User: What is the target here, and which face of it does the binder use?

Target, the serine/threonine-protein kinase PknK from the Klebsiella/Raoultella group: MKIASLSPALQNDPEHLLRNIRGGTRSIARYLKEVVLDPLPEEVLDFLVKTSFLNRVNAGLCNAVTGRDDGKAMLAWIERHNLFLSALDEQGYWFRYHPLLQETLRAILQQSNDIYPKQLHELASHWFVEQRLWSEAVRHALAAGSPFIAPDRMAPARSHWRKKGI
Starting minibinder, 64 residues: SGLLRKVYEAFVKDTKELKEIYRSKIKSGSLSPEEAKAYREKIKAHEKMRKEMYKILKEEEAKQ

Folding the sequences together gives this model.
Amino acid sequence: MKIASLSPALQNDPEHLLRNIRGGTRSIARYLKEVVLDPLPEEVLDFLVKTSFLNRVNAGLCNAVTGRDDGKAMLAWIERHNLFLSALDEQGYWFRYHPLLQETLRAILQQSNDIYPKQLHELASHWFVEQRLWSEAVRHALAAGSPFIAPDRMAPARSHWRKKGI
Amino acid sequence: SGLLRKVYEAFVKDTKELKEIYRSKIKSGSLSPEEAKAYREKIKAHEKMRKEMYKILKEEEAKQ
Repeated sequence: MKIASLSPALQNDPEHLLRNIRGGTRSIARYLKEVVLDPLPEEVLDFLVKTSFLNRVNAGLCNAVTGRDDGKAMLAWIERHNLFLSALDEQGYWFRYHPLLQETLRAILQQSNDIYPKQLHELASHWFVEQRLWSEAVRHALAAGSPFIAPDRMAPARSHWRKKGI
Repeated sequence: SGLLRKVYEAFVKDTKELKEIYRSKIKSGSLSPEEAKAYREKIKAHEKMRKEMYKILKEEEAKQ
């Protein structure tokens, strides 16, 4: 397993390490690619890249988007190896990637010749419909018609979507 | 494009099912006044969301 060779500082406090990198956004992106992403097993990198367009992830959503059946094990592995995955709830059902890592992964996704973001958005939209998470289903359906992730067009104020989707 | 319309149609179907459940429970007398109010508020919220979703759908279709 290649991940075992990651620097101890990154493994212990990755967000603090990132704050200490001098030289701005370009240097942070280069550091993340060379130190974090390049040593990863190829299937872990592929999983991260294919799920990087999602605002939050869980095992089922990742499986739907990647075509895998081991999303729970993959997310647990990523979390255990301090690869910038944060739980959003106490149950450990929803997670989010650190924004800087996510932006680096999204750049890789956009440059890929083998991964089609439109298809990923279609898969995500279908999964969100099945979960009755309608705001996300709409957002991904909109994004499937664009090379960019579409802005959230459903107002969140007193929207029942927030009451029902959460 | 066609995907967004499919999402809208799925939402309309979900709303229809909610209304059918409410109508059945009212007919059977199985709801307290508080529960009945909760259903009516939920249905009202669904109709508001349907209108918002339809506006987005028509805006996207107009970009053709």

Model: The target sequence may be only one domain of the protein. The site is mostly a greasy helical surface, with Val129, Trp134, Ala137, Val138, Ala141 and Leu142 at its center. Glu122 lies at one edge, Arg132 sits in a loop, and a second loop brings in Met154 and Trp161. Every structure and every binding effect discussed here is computed; none has been measured.

User: How does the starting binder sit on that surface?

Model: It uses two helices. On the first, Leu3, Leu4 and Val7 cover the greasy helices, Ala10 and Phe11 meet target Trp134, and Asp14 forms a salt bridge with target Arg132. On the second, Met49 touches Trp161, Met53 touches Val138, Ile56 reaches Leu142 and Met154, and Glu60 lies against Leu142.

User: Take a design with two edits on the second helix, p.Lys42Glu and p.His46Arg. Neither old side chain has a steady target contact. What happens?

Model: A predicted gain, so both edits join the parent sequence. Glu42 now rests against target Trp161, while Arg46 still finds no steady partner. The binder also shifts, and its Met53 picks up Trp134. These contacts only partly explain the result, and the two edits can't be separated.

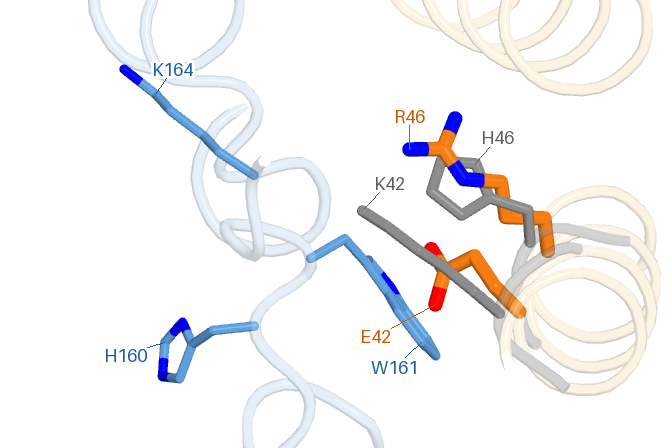
Close-up of p.Lys42Glu and p.His46Arg near target His160, Trp161 and Lys164, with the old side chains gray, the new ones orange and the target's residues blue. Only one of the repeated predictions is pictured each time, with dashes for its possible hydrogen bonds; the text follows the consensus of the predictions, so the two can differ.

User: The next design pairs p.Ala10Ile with p.Met49Ile. Ala10 touches target Trp134; Met49, in the new parent pose, touches Trp134, Met154 and Trp161. Does extra branching help?

Model: Predicted binding is far weaker, and the parent sequence stays as it is. Ile10 adds Val129 to its Trp134 contact, but Ile49 keeps only Trp161. A likely reason is that isoleucine, shorter than methionine, can't span the same group of target residues. Ile10 could also contribute to the loss.

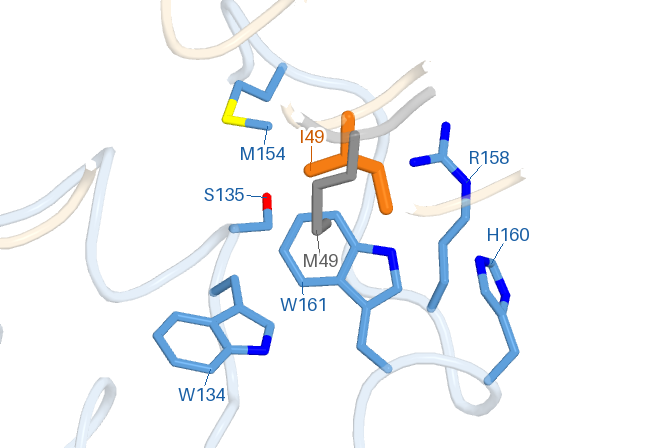
Close-up of p.Met49Ile, with target Trp134, Ser135, Met154, Arg158, His160 and Trp161.

User: What about p.Leu4Lys with p.Glu42Asn? Leu4 touches target Val138, Ala141 and Leu142, and Glu42 touches Trp161.

Model: This design is computed to be strongly unfavorable, and neither edit is kept. The model gives no reliable placement for the variant, so new contacts can't be read. The probable problem is a charged lysine facing three greasy target residues, though the asparagine may add to it.

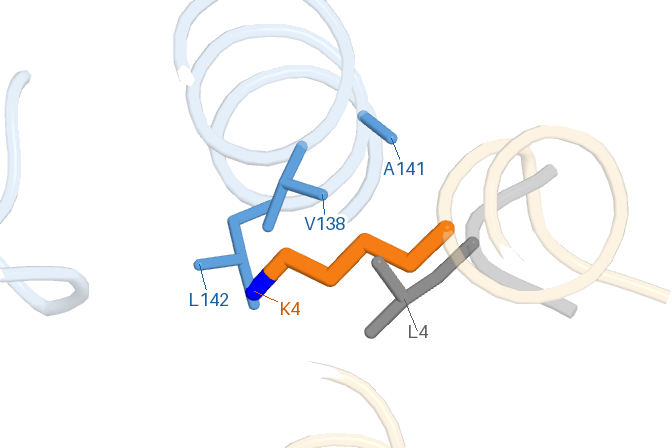
Close-up of p.Leu4Lys, laid onto the earlier design's pose, with target Val138, Ala141 and Leu142.

User: Now three edits: p.Lys6Glu, p.Met49Phe and p.Ile56Leu. Lys6 has no steady contact, Met49 touches target Trp134, Met154 and Trp161, and Ile56 touches Leu142 and Met154.

Model: Together they are predicted to boost binding, and all three enter the parent sequence. Phe49 sits among target Trp134, Ser135, Val138 and Met154. Leu56 trades Leu142 for Arg153, and Glu6 just grazes His126. The pose moves, so Leu3 gains His126 while Leu4 loses Leu142 and Met53 loses Trp134. The broad aromatic face of Phe49 may suit this greasy pocket, but no design here tests it alone.

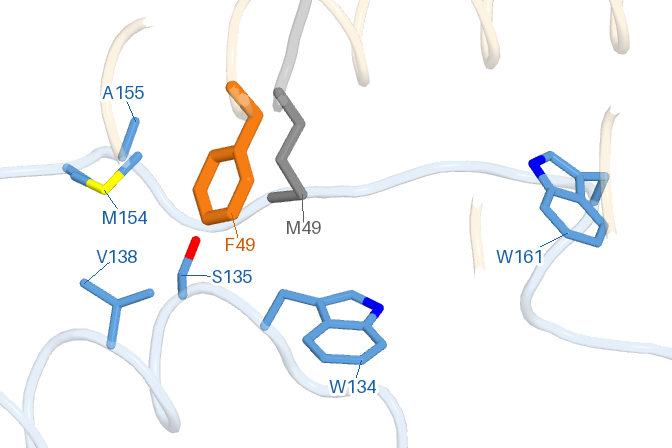
Close-up of p.Met49Phe, with target Trp134, Ser135, Val138, Met154, Ala155 and Trp161.

User: Next come p.Leu3Met and p.Glu42Leu. Leu3 touches target Glu122, Ser125, His126 and Ala141; Glu42 touches Trp161.

Model: The pair is predicted to be damaging, by a plain margin, so the parent sequence doesn't change. Met3 keeps Ser125, His126 and Ala141 but loses Glu122, and Leu42 has no steady contact. As the pose shifts, Phe49 swaps Met154 for Trp161 and Ile166, and binder Glu59 loses a salt bridge with target Arg153. Losing that charge pairing may matter, but the loss can't be assigned to either edit.

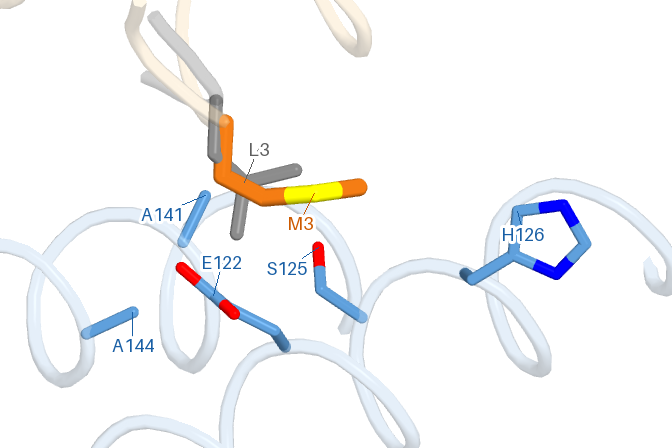
Close-up of p.Leu3Met, with target Glu122, Ser125, His126, Ala141 and Ala144.

User: Consider p.Asp14Asn and p.Glu42Lys. Asp14 touches target Trp134 and forms salt bridges with Arg132 and Arg162, while Glu42 touches Trp161. Asparagine is almost the same size as aspartate, so is the swap mild?

Model: Not in the model: the design brings a large predicted loss and is dropped. It has no dependable pose, so there are no new contacts to describe. Asparagine has no charge to pair with the arginines, which is a reasonable explanation, although Glu42 has its charge reversed at the same time.

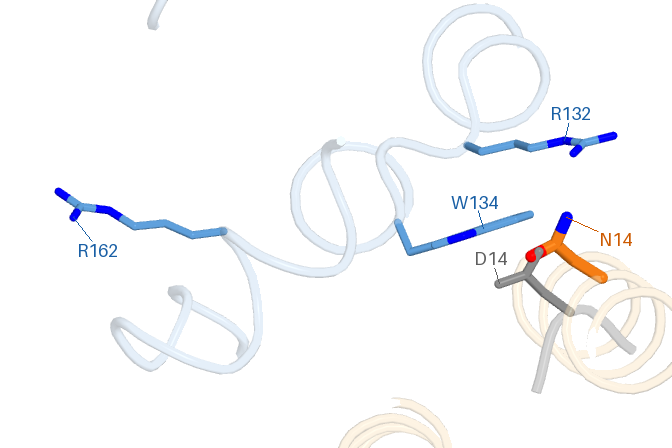
Close-up of p.Asp14Asn, with target Arg132, Trp134 and Arg162.

User: How about p.Glu52Trp with p.Leu56Lys? Glu52 only brushes target Met154, and Leu56 touches Arg153 and Met154.

Model: Predicted binding drops sharply, and the parent sequence stands. Trp52 reaches Val138, but Lys56 has no steady contact. Elsewhere Leu4 loses Val138, Phe49 loses Ser135, and Glu59 loses its salt bridge with Arg153. A positive lysine is probably unwelcome beside the positive Arg153; the bulky Trp52 may also disturb its neighbors.

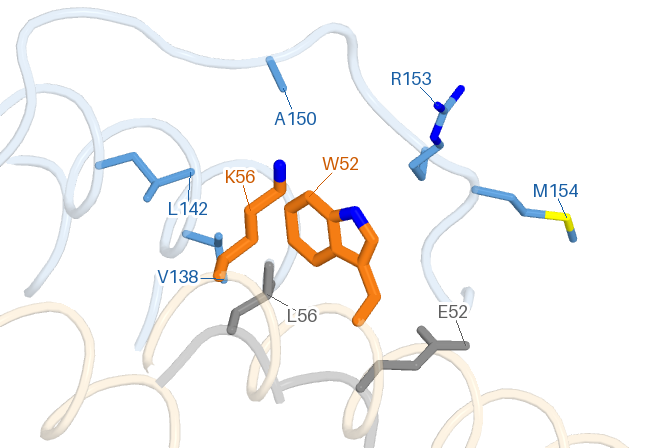
Close-up of p.Glu52Trp and p.Leu56Lys, with target Val138, Leu142, Ala150, Arg153 and Met154.

User: And p.Glu42Gln with p.Phe49Tyr? Glu42 touches target Trp161, and Phe49 touches Trp134, Ser135, Val138 and Met154.

Model: The pair is predicted to be tolerated, with binding about level with the parent sequence, which is kept. Gln42 holds Trp161, adds Ile166 and hydrogen-bonds through its side chain to that residue's backbone. Tyr49 hydrogen-bonds to Ser135 and gains Trp161, but gives up Val138. The new polar contacts may simply offset what is lost, since tyrosine keeps the aromatic ring.

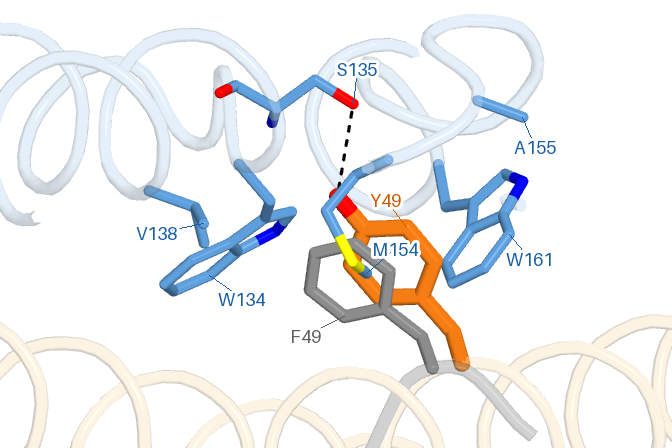
Close-up of p.Phe49Tyr, with target Trp134, Ser135, Val138, Met154, Ala155 and Trp161.

User: Then try larger aromatics: p.Ala10Phe and p.Phe49Trp. Ala10 touches target Trp134, and Phe49 has the same four contacts as before.

Model: The design is computed to be highly unfavorable, and neither edit carries forward. The model can't settle on a pose, so the contacts are unknown. Size is the likeliest issue, because both edits add bulk where the binder already lies close to Trp134. Which one does more harm is unclear.

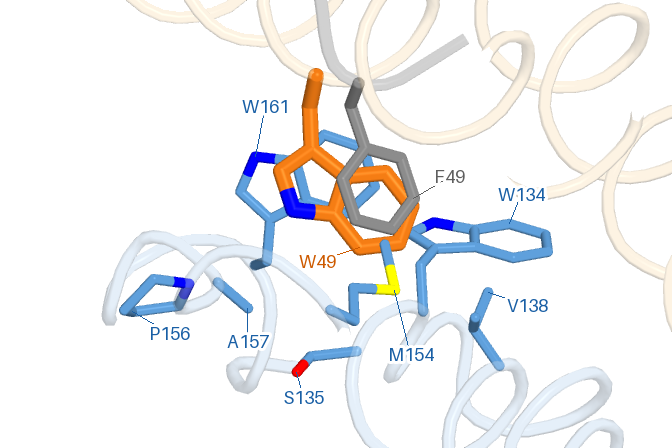
Close-up of p.Phe49Trp, with target Trp134, Ser135, Val138, Met154, Pro156, Ala157 and Trp161.

User: Another triple: p.Val7Ala, p.Glu52Phe and p.Lys63Ile. Val7 touches target Val129 and Ala137, Glu52 brushes Met154, and Lys63 has no steady contact.

Model: A large predicted loss, so all three are set aside. Ala7 merely grazes Val129 and Trp134. Phe52 now lies on Met154 and Ile63 on Phe148, but the pose shifts and Leu56 lets go of Met154. The smaller alanine probably fills less of the greasy surface than valine does, and the new contacts at the other two positions don't make up for whatever is lost.

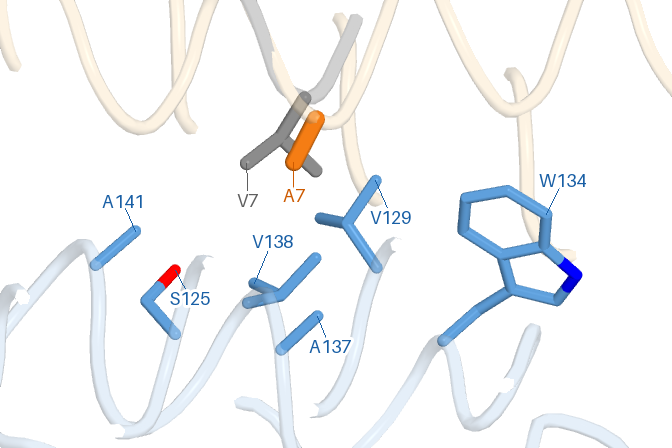
Close-up of p.Val7Ala, with target Ser125, Val129, Trp134, Ala137, Val138 and Ala141.

User: What of p.Ile21Asn and p.Leu56Asp? Ile21, on the first helix, has no steady contact; Leu56 touches target Arg153 and Met154.

Model: Here predicted binding is stronger, and both edits are carried forward. Asp56 touches Leu142 and makes a salt bridge with Arg153, taking over from Glu59, which loses its own. Asn21 barely meets Ile166. Arg46 gains Pro156, while Leu4 loses Val138. A negative side chain beside Arg153 is a sensible reason for the gain, but Asn21 could share in it.

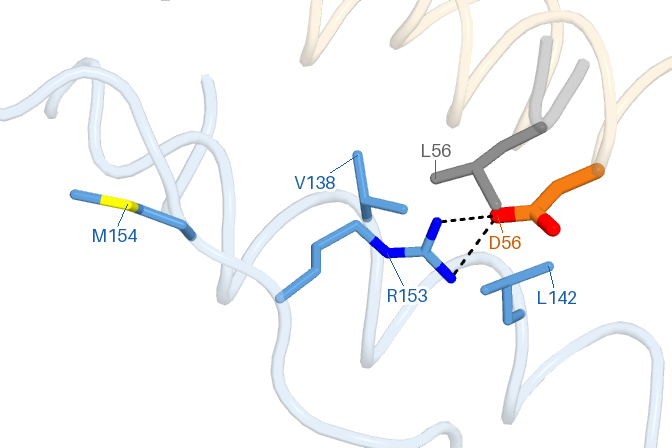
Close-up of p.Leu56Asp, with target Val138, Leu142, Arg153 and Met154.

User: With that as the parent, take p.Phe11Val and p.Lys25Val. Phe11 touches target Trp134 and Pro156, and Lys25 barely meets Ile166.

Model: This one is predicted to diminish binding severely, and the parent sequence is unchanged. Val11 keeps Trp134 but loses Pro156, whereas Val25 makes a firmer contact with Ile166. Glu52 even gains a salt bridge with Arg153, yet Phe49 loses Met154. Valine's smaller, non-aromatic side chain probably covers too little here, with the effect of Val25 unresolved.

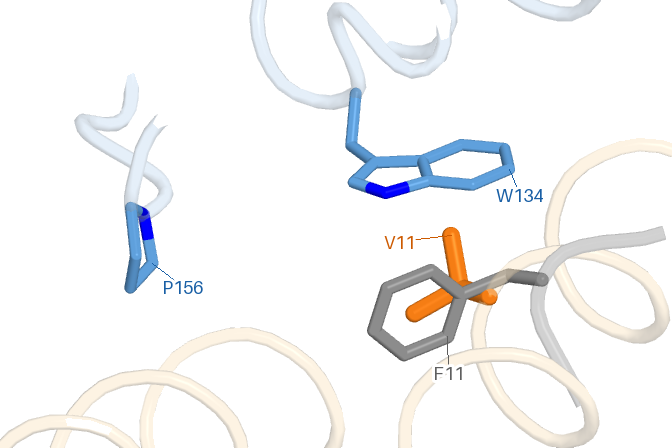
Close-up of p.Phe11Val, with target Trp134 and Pro156.

User: Next, p.Asp14Ser and p.Asp56Leu. Asp14 touches target Trp134 and has a salt bridge with Arg132; Asp56 touches Leu142 and has one with Arg153.

Model: A predicted loss, plain rather than large, and neither edit is adopted. Ser14 holds on to Trp134 but not Arg132. Leu56 touches Arg153 and Met154, and Glu59 regains a salt bridge with Arg153. That leaves the missing charge pair at Arg132 as the likelier cause, though the pose also shifts and both Arg46 and Phe49 lose Pro156.

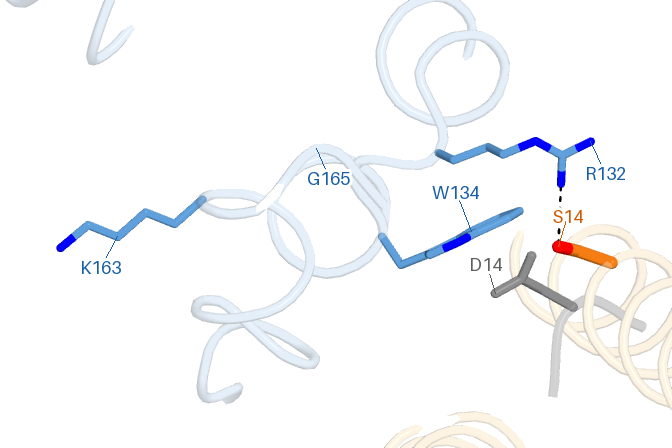
Close-up of p.Asp14Ser, with target Arg132, Trp134, Lys163 and Gly165.

User: Would a greasy residue do better there? This design has p.Asp14Leu with p.Asp56Asn, and the old contacts are the same.

Model: The computed result is much worse than the parent sequence, which remains. The variant has no trustworthy pose. Both edits remove a negative charge that pairs with a target arginine, which could account for the drop, but their shares can't be told apart.

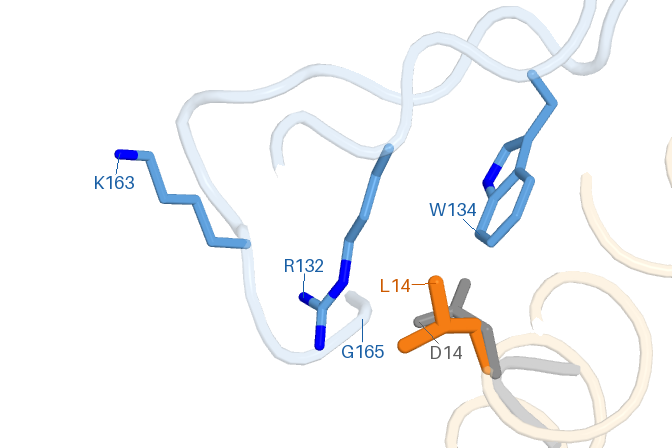
Close-up of p.Asp14Leu, laid onto the earlier design's pose, with target Arg132, Trp134, Lys163 and Gly165.

User: And an aromatic, p.Asp14Tyr, alongside p.Glu52His? Asp14 has the contacts just described, while Glu52 barely reaches target Arg153.

Model: Also predicted to be very damaging, and not kept. Again no pose can be relied on. Tyrosine brings a ring near Trp134 but lacks aspartate's charge for Arg132, the probable weakness. His52 also removes a negative charge near Arg153, so the blame may be shared.

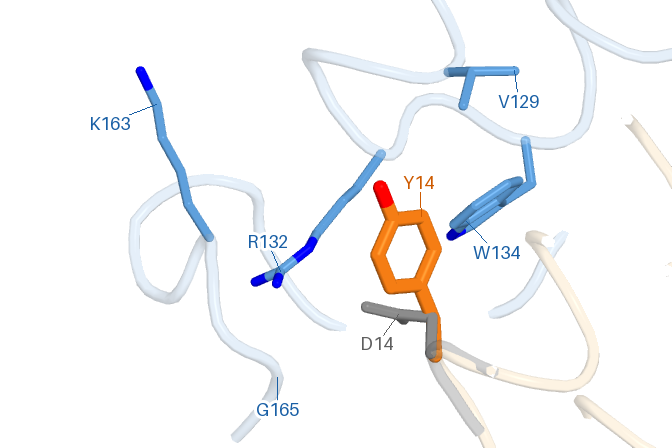
Close-up of p.Asp14Tyr, laid onto the earlier design's pose, with target Val129, Arg132, Trp134, Lys163 and Gly165.

User: Now p.Leu4Phe, p.Phe49Ser and p.Glu52Leu. Leu4 touches target Ala141 and Leu142; Phe49 touches Trp134, Ser135, Val138, Arg153, Met154, Ala155 and Pro156; Glu52 barely meets Arg153.

Model: Predicted binding is far weaker, and the parent sequence holds. Phe4 adds Val138, and Leu52 still barely meets Arg153. Ser49 keeps only Met154, plus a side-chain hydrogen bond to the backbone of Ala155. Small, polar serine likely leaves much of the greasy pocket uncovered, though three edits change at once.

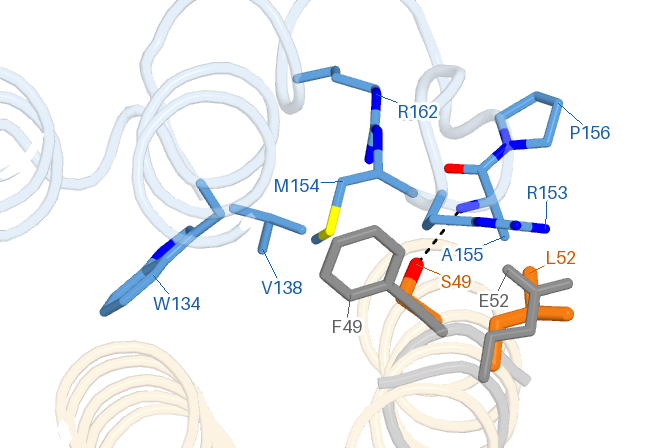
Close-up of p.Phe49Ser and p.Glu52Leu, with target Trp134, Val138, Arg153, Met154, Ala155, Pro156 and Arg162.

User: What about p.Glu42Lys, p.Phe49Met and p.Asp56Ile? Glu42 barely meets target Pro156 and Ala157, and Phe49 and Asp56 have their parent contacts.

Model: The trio is predicted to be disadvantageous by a plain margin, so it is left out. Lys42 touches Gly165. Met49 keeps Trp134 and Met154 and adds Trp161 and Ile166, but loses the rest. Ile56 touches Leu142 and Met154 without a salt bridge, though Glu59 makes one with Arg153. Methionine has no aromatic ring, which may explain part of the loss.

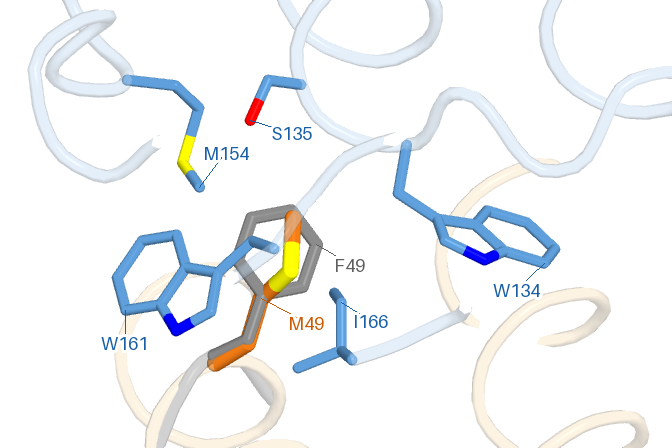
Close-up of p.Phe49Met, with the old binder laid onto the new pose and target Trp134, Ser135, Met154, Trp161 and Ile166.

User: Which sequence comes out best overall, and how does it differ from the start?

Model: The best is the parent sequence formed when p.Ile21Asn and p.Leu56Asp were added. Relative to the start it carries p.Lys6Glu, p.Ile21Asn, p.Lys42Glu, p.His46Arg, p.Met49Phe and p.Ile56Asp, and its predicted gain is large.

Final binder: SGLLREVYEAFVKDTKELKENYRSKIKSGSLSPEEAKAYREEIKAREKFRKEMYKDLKEEEAKQ

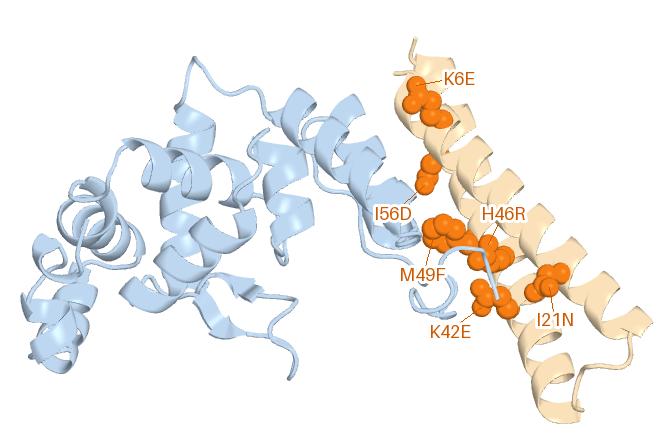
The whole final complex, with the target pale blue, the binder pale orange and the side chains that differ from the start shown as orange spheres.

User: So what does this target want from a binder?

Model: The predictions favor a greasy first helix: Leu3, Leu4 and Val7 over the target's helices, small Ala10 beside Trp134, and Phe11 against Trp134 and Pro156. Asp14 should stay negative to pair with Arg132; asparagine, serine, leucine and tyrosine all appear in weaker designs. On the second helix, position 49 favors a mid-sized aromatic. Phenylalanine is in the best design and tyrosine in one that is about equal, while isoleucine, methionine, serine and tryptophan appear in losing ones. Position 56 favors aspartate facing Arg153, and lysine looks like a poor choice there.

The things to avoid are charge in the greasy center, extra bulk at position 10, and loss of the negative partners for the target's arginines. Replacing Glu52 has not paid off in any combination. Since every design changes at least two residues, these remain leanings about positions rather than proven single effects.